# Changing a minibinder against an Immunity protein 35 domain-containing protein

The target is an Immunity protein 35 domain-containing protein from Stappiaceae.

Target sequence: MVLISTDEARSIAQQQIDRWNLEHRLQAERLDINWIEISLYQAPIAEGSYGWVFAYQSVDYLKSGHFSDMLAGNAPLLVERTSGKLITLGTAYSVETYIENLEKRGDPYSFDDSAS

Starting minibinder: GTKEILEELIEILEDFHKLLIEMERSGASLKEINLAGKKTKFKVYLKLKEFLEENPELADEEMREILKAAKENAQYGWGAKFFIEELKKVLEKV

Computed backbone of the complex, before any changes:
Amino acid sequence: MVLISTDEARSIAQQQIDRWNLEHRLQAERLDINWIEISLYQAPIAEGSYGWVFAYQSVDYLKSGHFSDMLAGNAPLLVERTSGKLITLGTAYSVETYIENLEKRGDPYSFDDSAS
Amino acid sequence: GTKEILEELIEILEDFHKLLIEMERSGASLKEINLAGKKTKFKVYLKLKEFLEENPELADEEMREILKAAKENAQYGWGAKFFIEELKKVLEKV
């Protein structure tokens, strides 16, 4: 088992961002609408023994800081430290809630006391 | 007026938030969630756009920024919670 670095984790999250940007650009072309490019924040928004959580935003917002450019409700990306597995977190609850579920019950989407 | 349209948009987004909870708990895919969110956010955008076209005197800078945000967010259907919170802040000022 090989523990990954923050840089490796960011690279894994970046691969997902690249895939989404391609999918979104192709969809925008089909619908004749403007594509909104997204990019990772430089630093993870959370880190712990479980791994890292990365956030992303529109490139326009990252440059401007204006609310009107901001995407709302982006699903953060969790990268597990020991495996490099990428997990898209949900958006119904706080990031902290999904991390707590993962740490206590092994699954970000396990919400009750029935976990072992 | 402005208060009533903002309340309507918030209600639409809050209904989607309830659906999002149900979808996540039932194991819906991110693709299914995104589709539901895009439909909801596009509805929000259209309602606000039509309201401001019918009431141009109410289309101040803040309302136009909300309209732009609604349009852009209709391309991404993830969550609505942040958008609801921002609309409530605007509503408090009305």

All structures and shifts in binding described here are computed, and none has been measured.

## A69→H + E72→R

Binder A69 rests against target F67. Binder E72 lies against target I36, close to the like charge of target D69.

This candidate is a far better predicted binder than the start and becomes the running best. The arginine forms salt bridges with target D60 and D69, while the histidine hydrogen-bonds to the backbone of target F67 and M70. Turning repulsion into attraction is a plausible cause, though the two changes are not separated here.

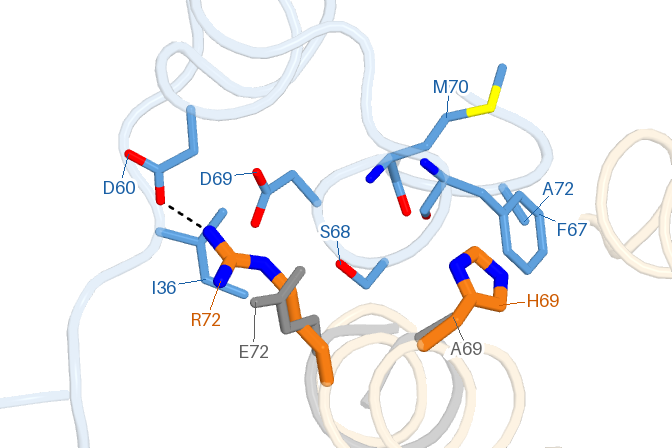
E72→R and A69→H near target D60, F67, D69 and M70, with old side chains gray, new ones orange and target residues blue. Only one of the repeated predictions is pictured each time, with dashes for its possible hydrogen bonds; some don't hold up in repeat predictions, and the text doesn't count them.

## L20→A + E86→I

Binder L20 sits against target T91 and A92, and binder E86 against target F67.

The pair is predicted to be very damaging and is dropped. No reliable binding arrangement emerges. Shortening the leucine may leave a gap, but the isoleucine could also be responsible.

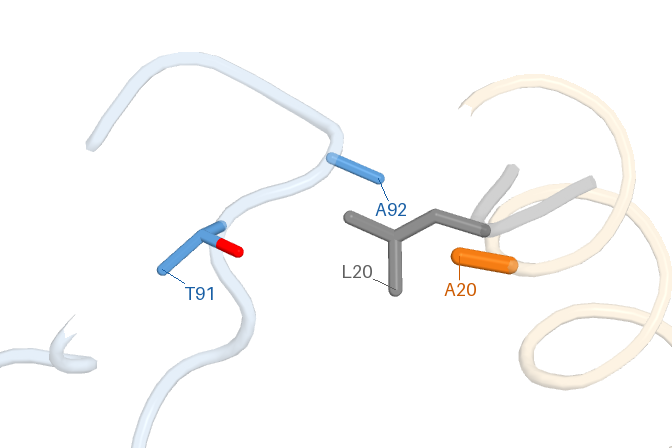
L20→A beside target T91 and A92.

## E24→Y + Y76→V

Binder E24 hydrogen-bonds to target Y98 and the backbone of target T91 and A92. Binder Y76 leans on target H24 and L71.

The candidate scores far below the running best, and its placement on the target is uncertain. Tyrosine probably cannot reproduce the glutamate's bonds, and valine offers much less surface than an aromatic ring.

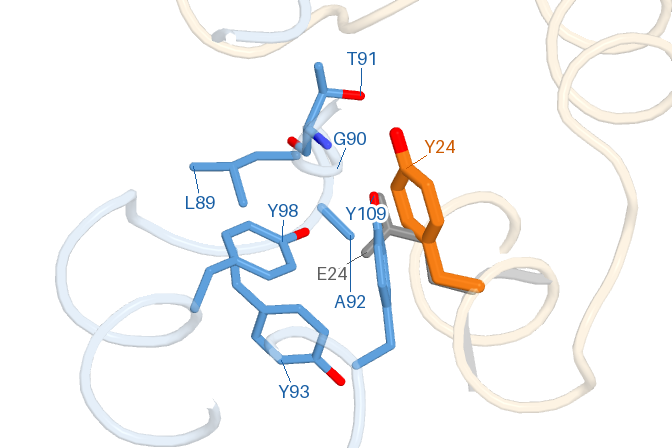
E24→Y, overlaid on the earlier pose, with target T91, A92 and Y98.

## K41→L + H69→I

Binder K41 donates a hydrogen bond to the backbone of target A72, and binder H69 bonds to that of target F67 and M70.

In the prediction, this version comes out far behind. The leucine makes no lasting contact, and the isoleucine touches target F67 and S68 without hydrogen bonds. The lost bonds may matter, or a branched side chain may fit poorly at binder position 69.

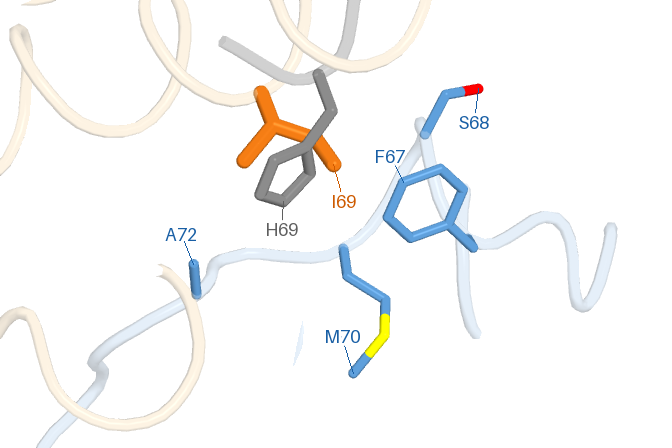
H69→I among target F67, S68 and M70.

## I21→V + E24→K

Binder I21 contacts target Y93, and binder E24 holds its bonds to target T91, A92 and Y98.

The result is a much poorer predicted binder, with no dependable pose. Lysine reverses the charge and cannot accept hydrogen bonds, which makes it a likelier cause than the mild trimming of isoleucine.

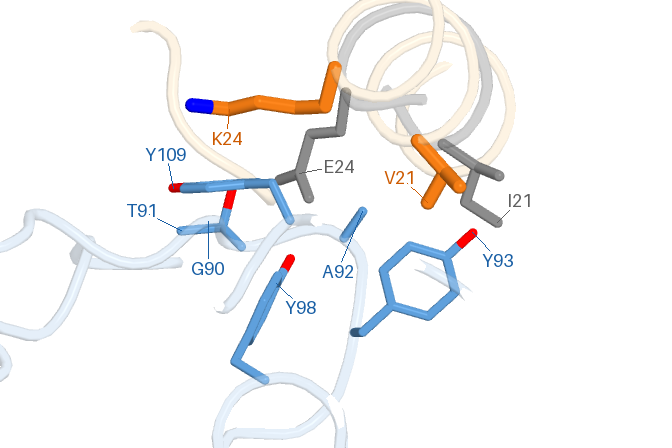
E24→K and I21→V, overlaid on the earlier pose, near target T91, A92, Y93 and Y98.

## L20→F + K68→V

Binder L20 meets target T91 and A92, while binder K68 lies along target S68.

This candidate scores well below the running best and cannot be placed with confidence. Both a smaller and a larger residue have now fared badly at binder position 20. That suggests a need for leucine's shape, although each came with another change.

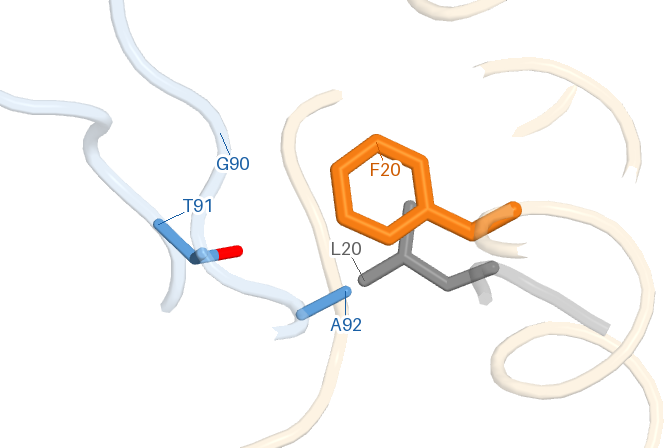
L20→F next to target G90, T91 and A92.

## E24→D + K41→R

Binder E24 reaches target Y98 and the backbone of target T91 and A92. Binder K41 bonds to the backbone of target A72.

Although both changes preserve charge, they are predicted to be strongly damaging. Aspartate keeps the bond to target Y98 and touches target Y109, but loses the backbone bonds, presumably because it is one carbon shorter. The arginine only grazes target A72.

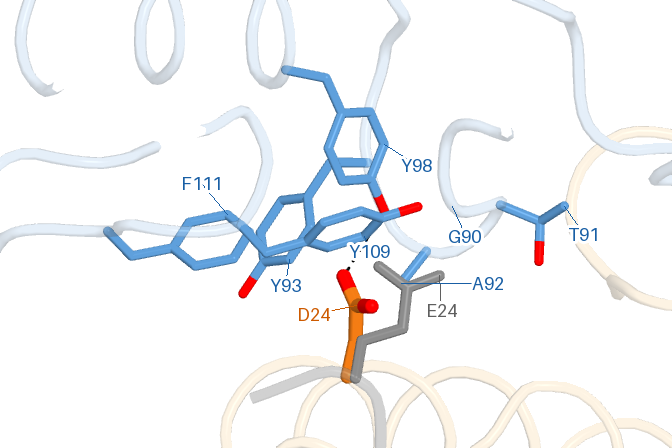
E24→D with target T91, A92, Y98 and Y109.

## I21→V + H69→A + E86→Y

Binder I21 touches target Y93. Binder H69 and E86 both contact target F67, and the histidine also makes its backbone bonds.

The candidate comes out ahead in the prediction, and all three changes join the running best. The valine only brushes target A92 and Y93, the restored alanine meets target F67 and S68, and the tyrosine lies against target F67. Binder R72 gains a bond to the backbone of target S68.

Aromatic contact may help, but no change is isolated. The backbone bonds from binder H69 and K41 both disappear, so they seem dispensable. This points to arginine as the source of the first gain.

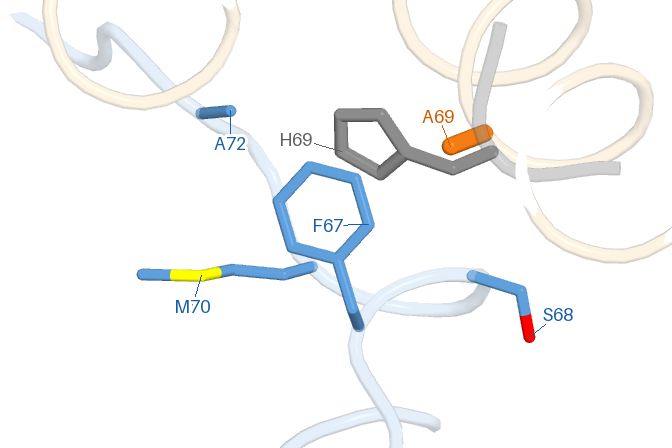
H69→A beside target F67, S68 and M70.

## R25→E + R72→A

Binder R25 hydrogen-bonds to target Y93 and rests on target F111. Binder R72 pairs with target D60 and D69 and lies across target I36 and L71.

Losing both arginines gives a far poorer predicted binder with no trustworthy placement. Alanine cannot form salt bridges, and the new glutamate may be repelled by nearby target D113.

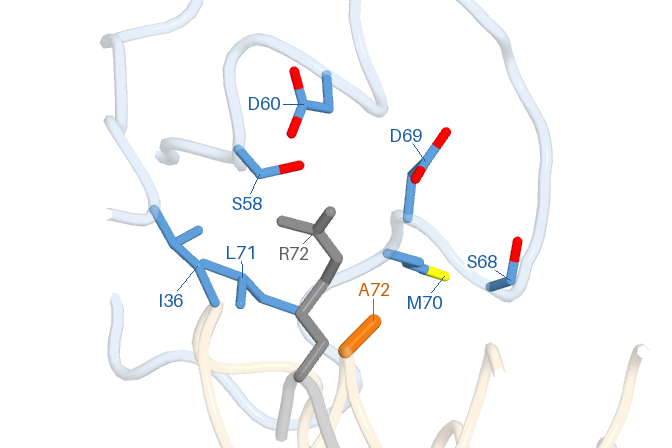
R72→A, overlaid on the earlier pose, with target I36, D60, D69 and L71.

## E24→Q + L30→F + Y86→K

Binder E24 bonds to target T91, A92 and Y98. Binder L30 touches target T88, and binder Y86 touches target F67.

Together these changes score far below the running best. The phenylalanine contacts target A75 and T88, and the lysine still meets target F67. Glutamine keeps the bond to target Y98 but loses the backbone bonds. Since it matches glutamate in length, charge probably matters too, though the other changes may contribute.

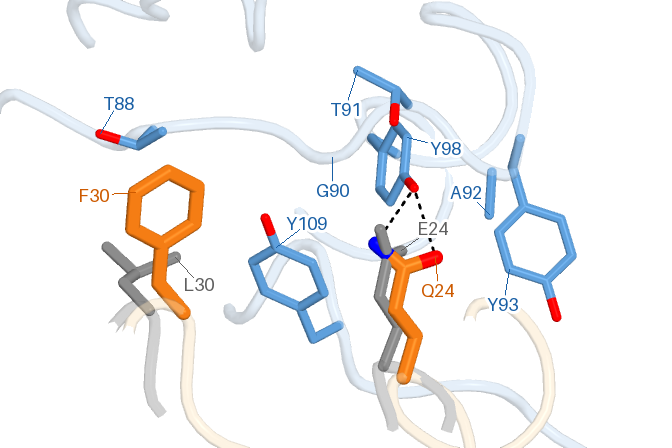
E24→Q and L30→F near target T88, T91, A92 and Y98.

## R25→K + A80→V

Binder R25 engages target Y93 and F111, whereas binder A80 hardly reaches target A72.

The prediction puts this candidate far behind. Lysine makes only faint contact with the two target rings, and valine skims target A72 and G73. Arginine's flat, hydrogen-bonding tip may matter beyond its charge, or valine may crowd the binder's loop.

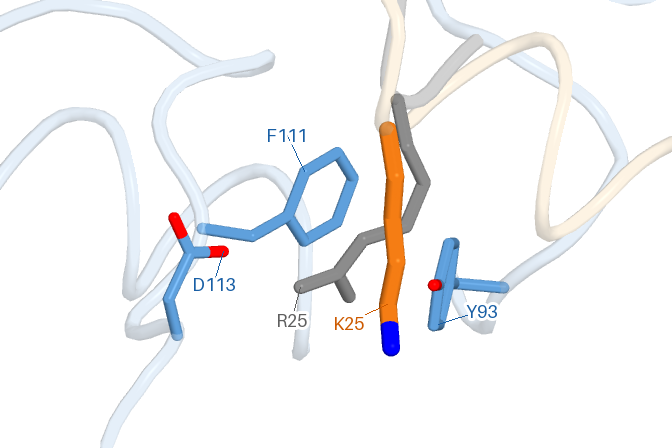
R25→K facing target Y93, F111 and D113.

## L30→N + K41→Y

Binder L30 rests on target T88, and binder K41 now has no persistent target contact.

The pair is predicted to be advantageous and is carried forward. Asparagine and tyrosine only brush target T88 and A72, respectively, so their own contacts do not explain the gain. Elsewhere, binder W78 replaces binder G79 in a bond to target T91, and binder F82 gains a backbone bond to target A72, suggesting a small adjustment in fit.

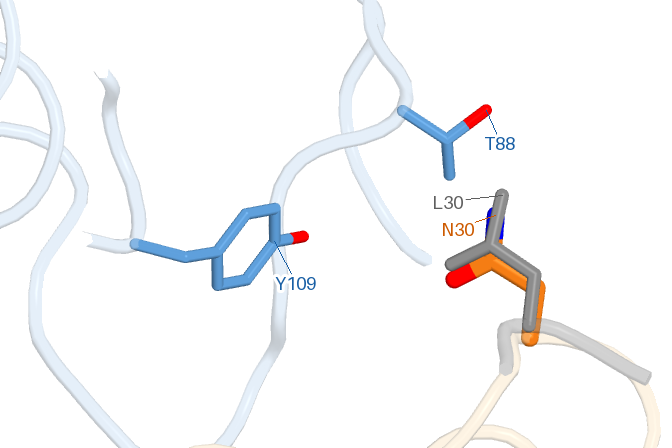
L30→N near target T88 and Y109.

## F82→E + V90→T

Binder F82 covers target M70 and A72 and shares a backbone hydrogen bond with the latter. Binder V90 makes no regular target contact.

This candidate scores above the running best and replaces it. Glutamate stays against target M70 and bonds to the backbone of target G73, while threonine remains out of contact. A polar group may suit this stretch of target backbone, although the threonine could help indirectly.

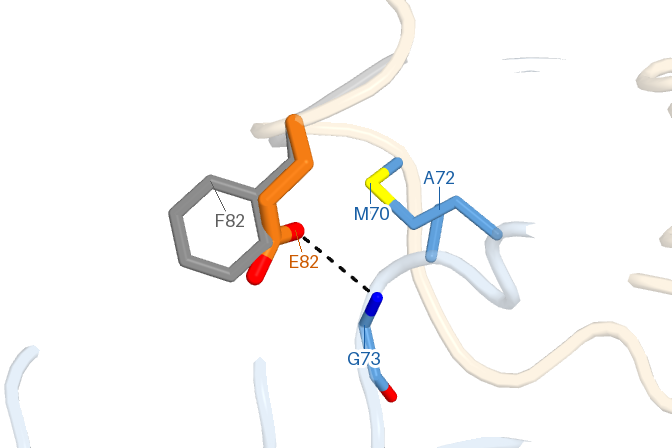
F82→E with target M70, A72 and G73.

## N30→L + W78→L

Binder N30 is at the fringe of target T88. Binder W78 contacts target W20 and A75, and its backbone bonds to target T91.

The changes are predicted to be tolerated, with no clear gain, so the running best stays. Binder L78 keeps the bond to target T91 and adds a backbone bond to target A72. Binder L30 now contacts target W20, perhaps compensating for the missing tryptophan.

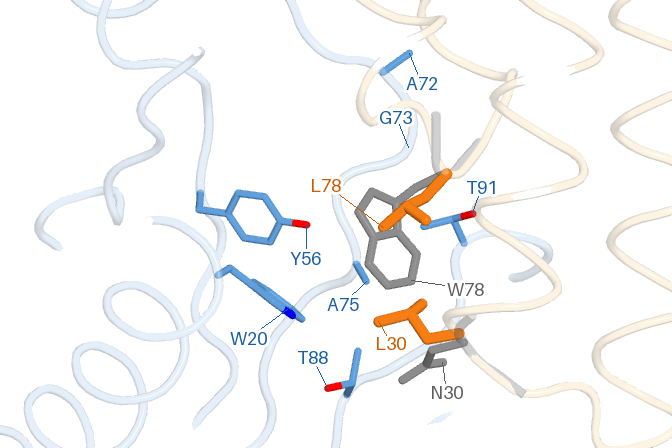
W78→L and N30→L around target W20, A72, T88 and T91.

## K68→E + E82→Q

Binder K68 lies against target S68. Binder E82 touches target M70 and bonds to the backbone of target G73.

This version scores about level with the running best and is not kept. The new glutamate has little contact with target S68, and the glutamine meets target A72 with a backbone bond. Neither original charge appears essential, unless the two effects cancel.

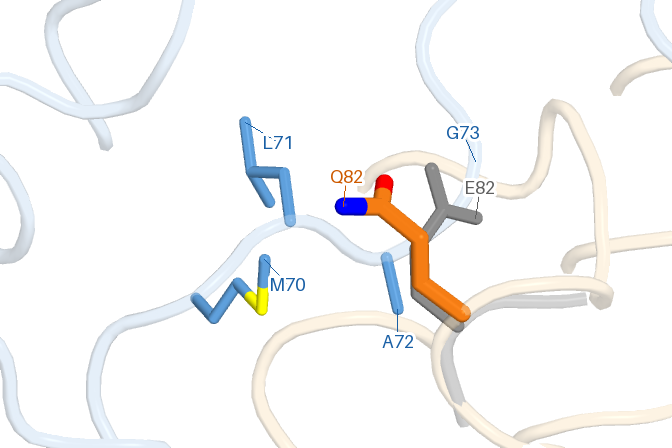
E82→Q beside target M70, A72 and G73.

## R72→M + Y76→Q + F83→L

Binder R72 bridges target D60 and D69. Binder Y76 contacts target H24, I36 and L71 and bonds to the backbone of target I36. Binder F83 touches target F67.

The trio makes a much poorer predicted binder. Methionine keeps contact with target I36 and L71 but forms no salt bridges. Glutamine bonds to target H24 while losing target L71 and the backbone bond, and leucine still meets target F67. The missing charge and tyrosine ring are both plausible causes.

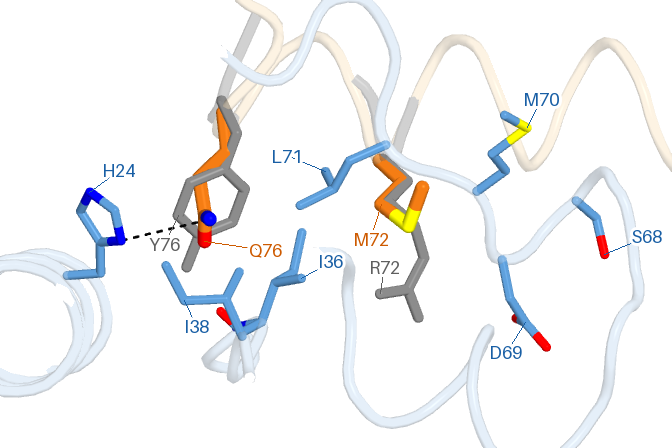
R72→M and Y76→Q among target H24, I36, D69 and L71.

## E24→A + R72→Y

Binder E24 bonds to target T91, A92 and Y98, and binder R72 pairs with target D60 and D69.

The candidate comes out behind in the prediction. Alanine loses the glutamate's bonds, while tyrosine hydrogen-bonds to target S58 and D60 and lies across target I36, M70 and L71. The drop is milder than with earlier replacements at either position, perhaps because tyrosine partly compensates and alanine is too small to clash.

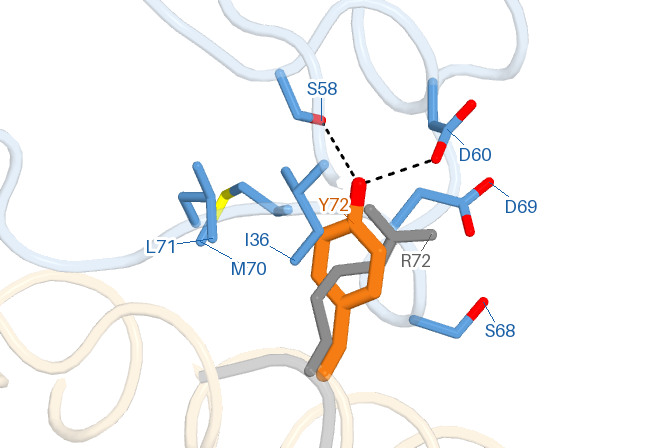
R72→Y with target I36, S58, D60, D69 and L71.

## E24→K + A69→I

Binder E24 links to target T91, A92 and Y98, and binder A69 sits against target F67 and S68.

These changes are predicted to be severely damaging, leaving no credible pose. Each residue has appeared in an earlier steep loss, so both the reversed charge and the branched side chain remain suspects.

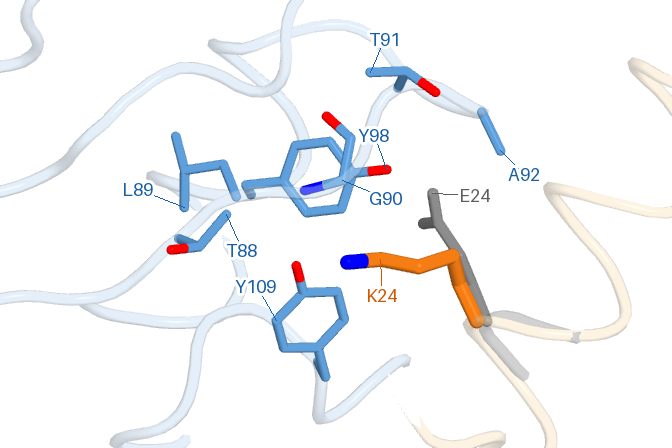
E24→K, overlaid on the earlier pose, near target T91, A92 and Y98.

## K68→E + Q75→S

Binder K68 contacts target S68. Binder Q75 lies against target I33 and I36 and bonds to the backbone of target N34.

The candidate scores below the running best and is set aside. Glutamate only skims target S68, and serine scarcely reaches target I36. Binder Y76 and W78 also lose hydrogen bonds. Because K68→E was tolerated in another pairing, the shortened glutamine is the likelier cause.

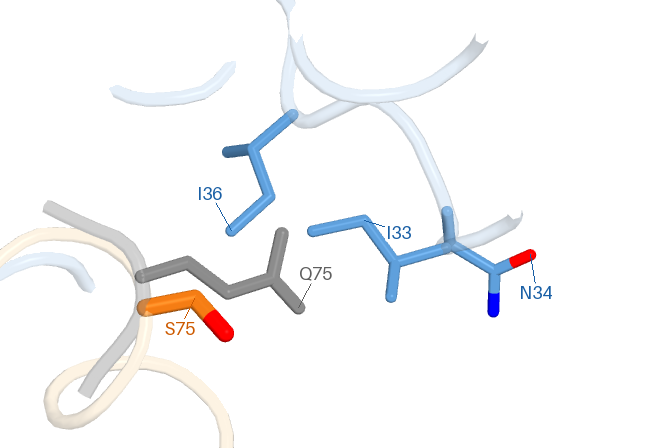
Q75→S beside target I33, N34 and I36.

## The resulting design

The overall best carries I21→V + L30→N + K41→Y + E72→R + F82→E + E86→Y + V90→T. It is a far better predicted binder than the start, with a confidently modelled interface.

Final sequence: GTKEILEELIEILEDFHKLLVEMERSGASNKEINLAGKKTYFKVYLKLKEFLEENPELADEEMREILKAAKRNAQYGWGAKEFIEYLKKTLEKV

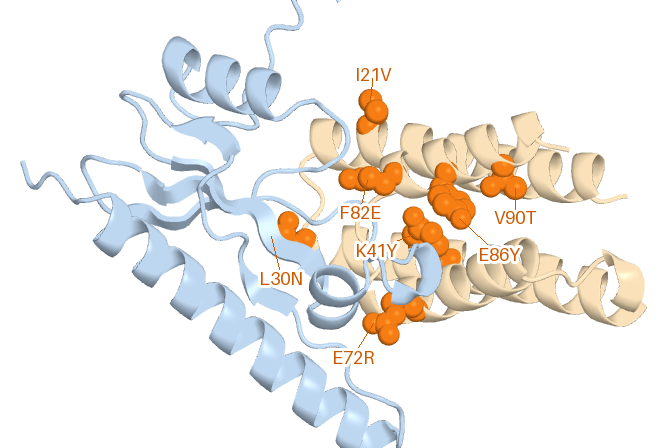
The final complex, with the target pale blue, the binder pale orange and side chains that differ from the start as orange spheres.

## What this target wants from a binder

The predictions favor three charged anchors on the binder. Arginine at 72 pairs with target D60 and D69. Glutamate at 24 bonds to target Y98 and the backbone of target T91 and A92, and every candidate replacing it falls behind. Arginine at 25 meets target Y93 and F111 and, in the final design, forms a salt bridge with target D113.

Around these, the models favor keeping binder L20, Q75 for its reach to target I33 and N34, and Y76 against target H24, I36 and L71. Binder A69, F83 and Y86 meet target F67, and a polar residue at binder position 82 suits the stretch from target M70 to G73. Binder positions 30, 68 and 78 allow some variation.

The predictions argue against an acid at binder position 72, isoleucine at 69, resizing the leucine at 20, and even conservative replacements at 24 or 25. Since every candidate combines changes, these preferences for individual positions remain inferences.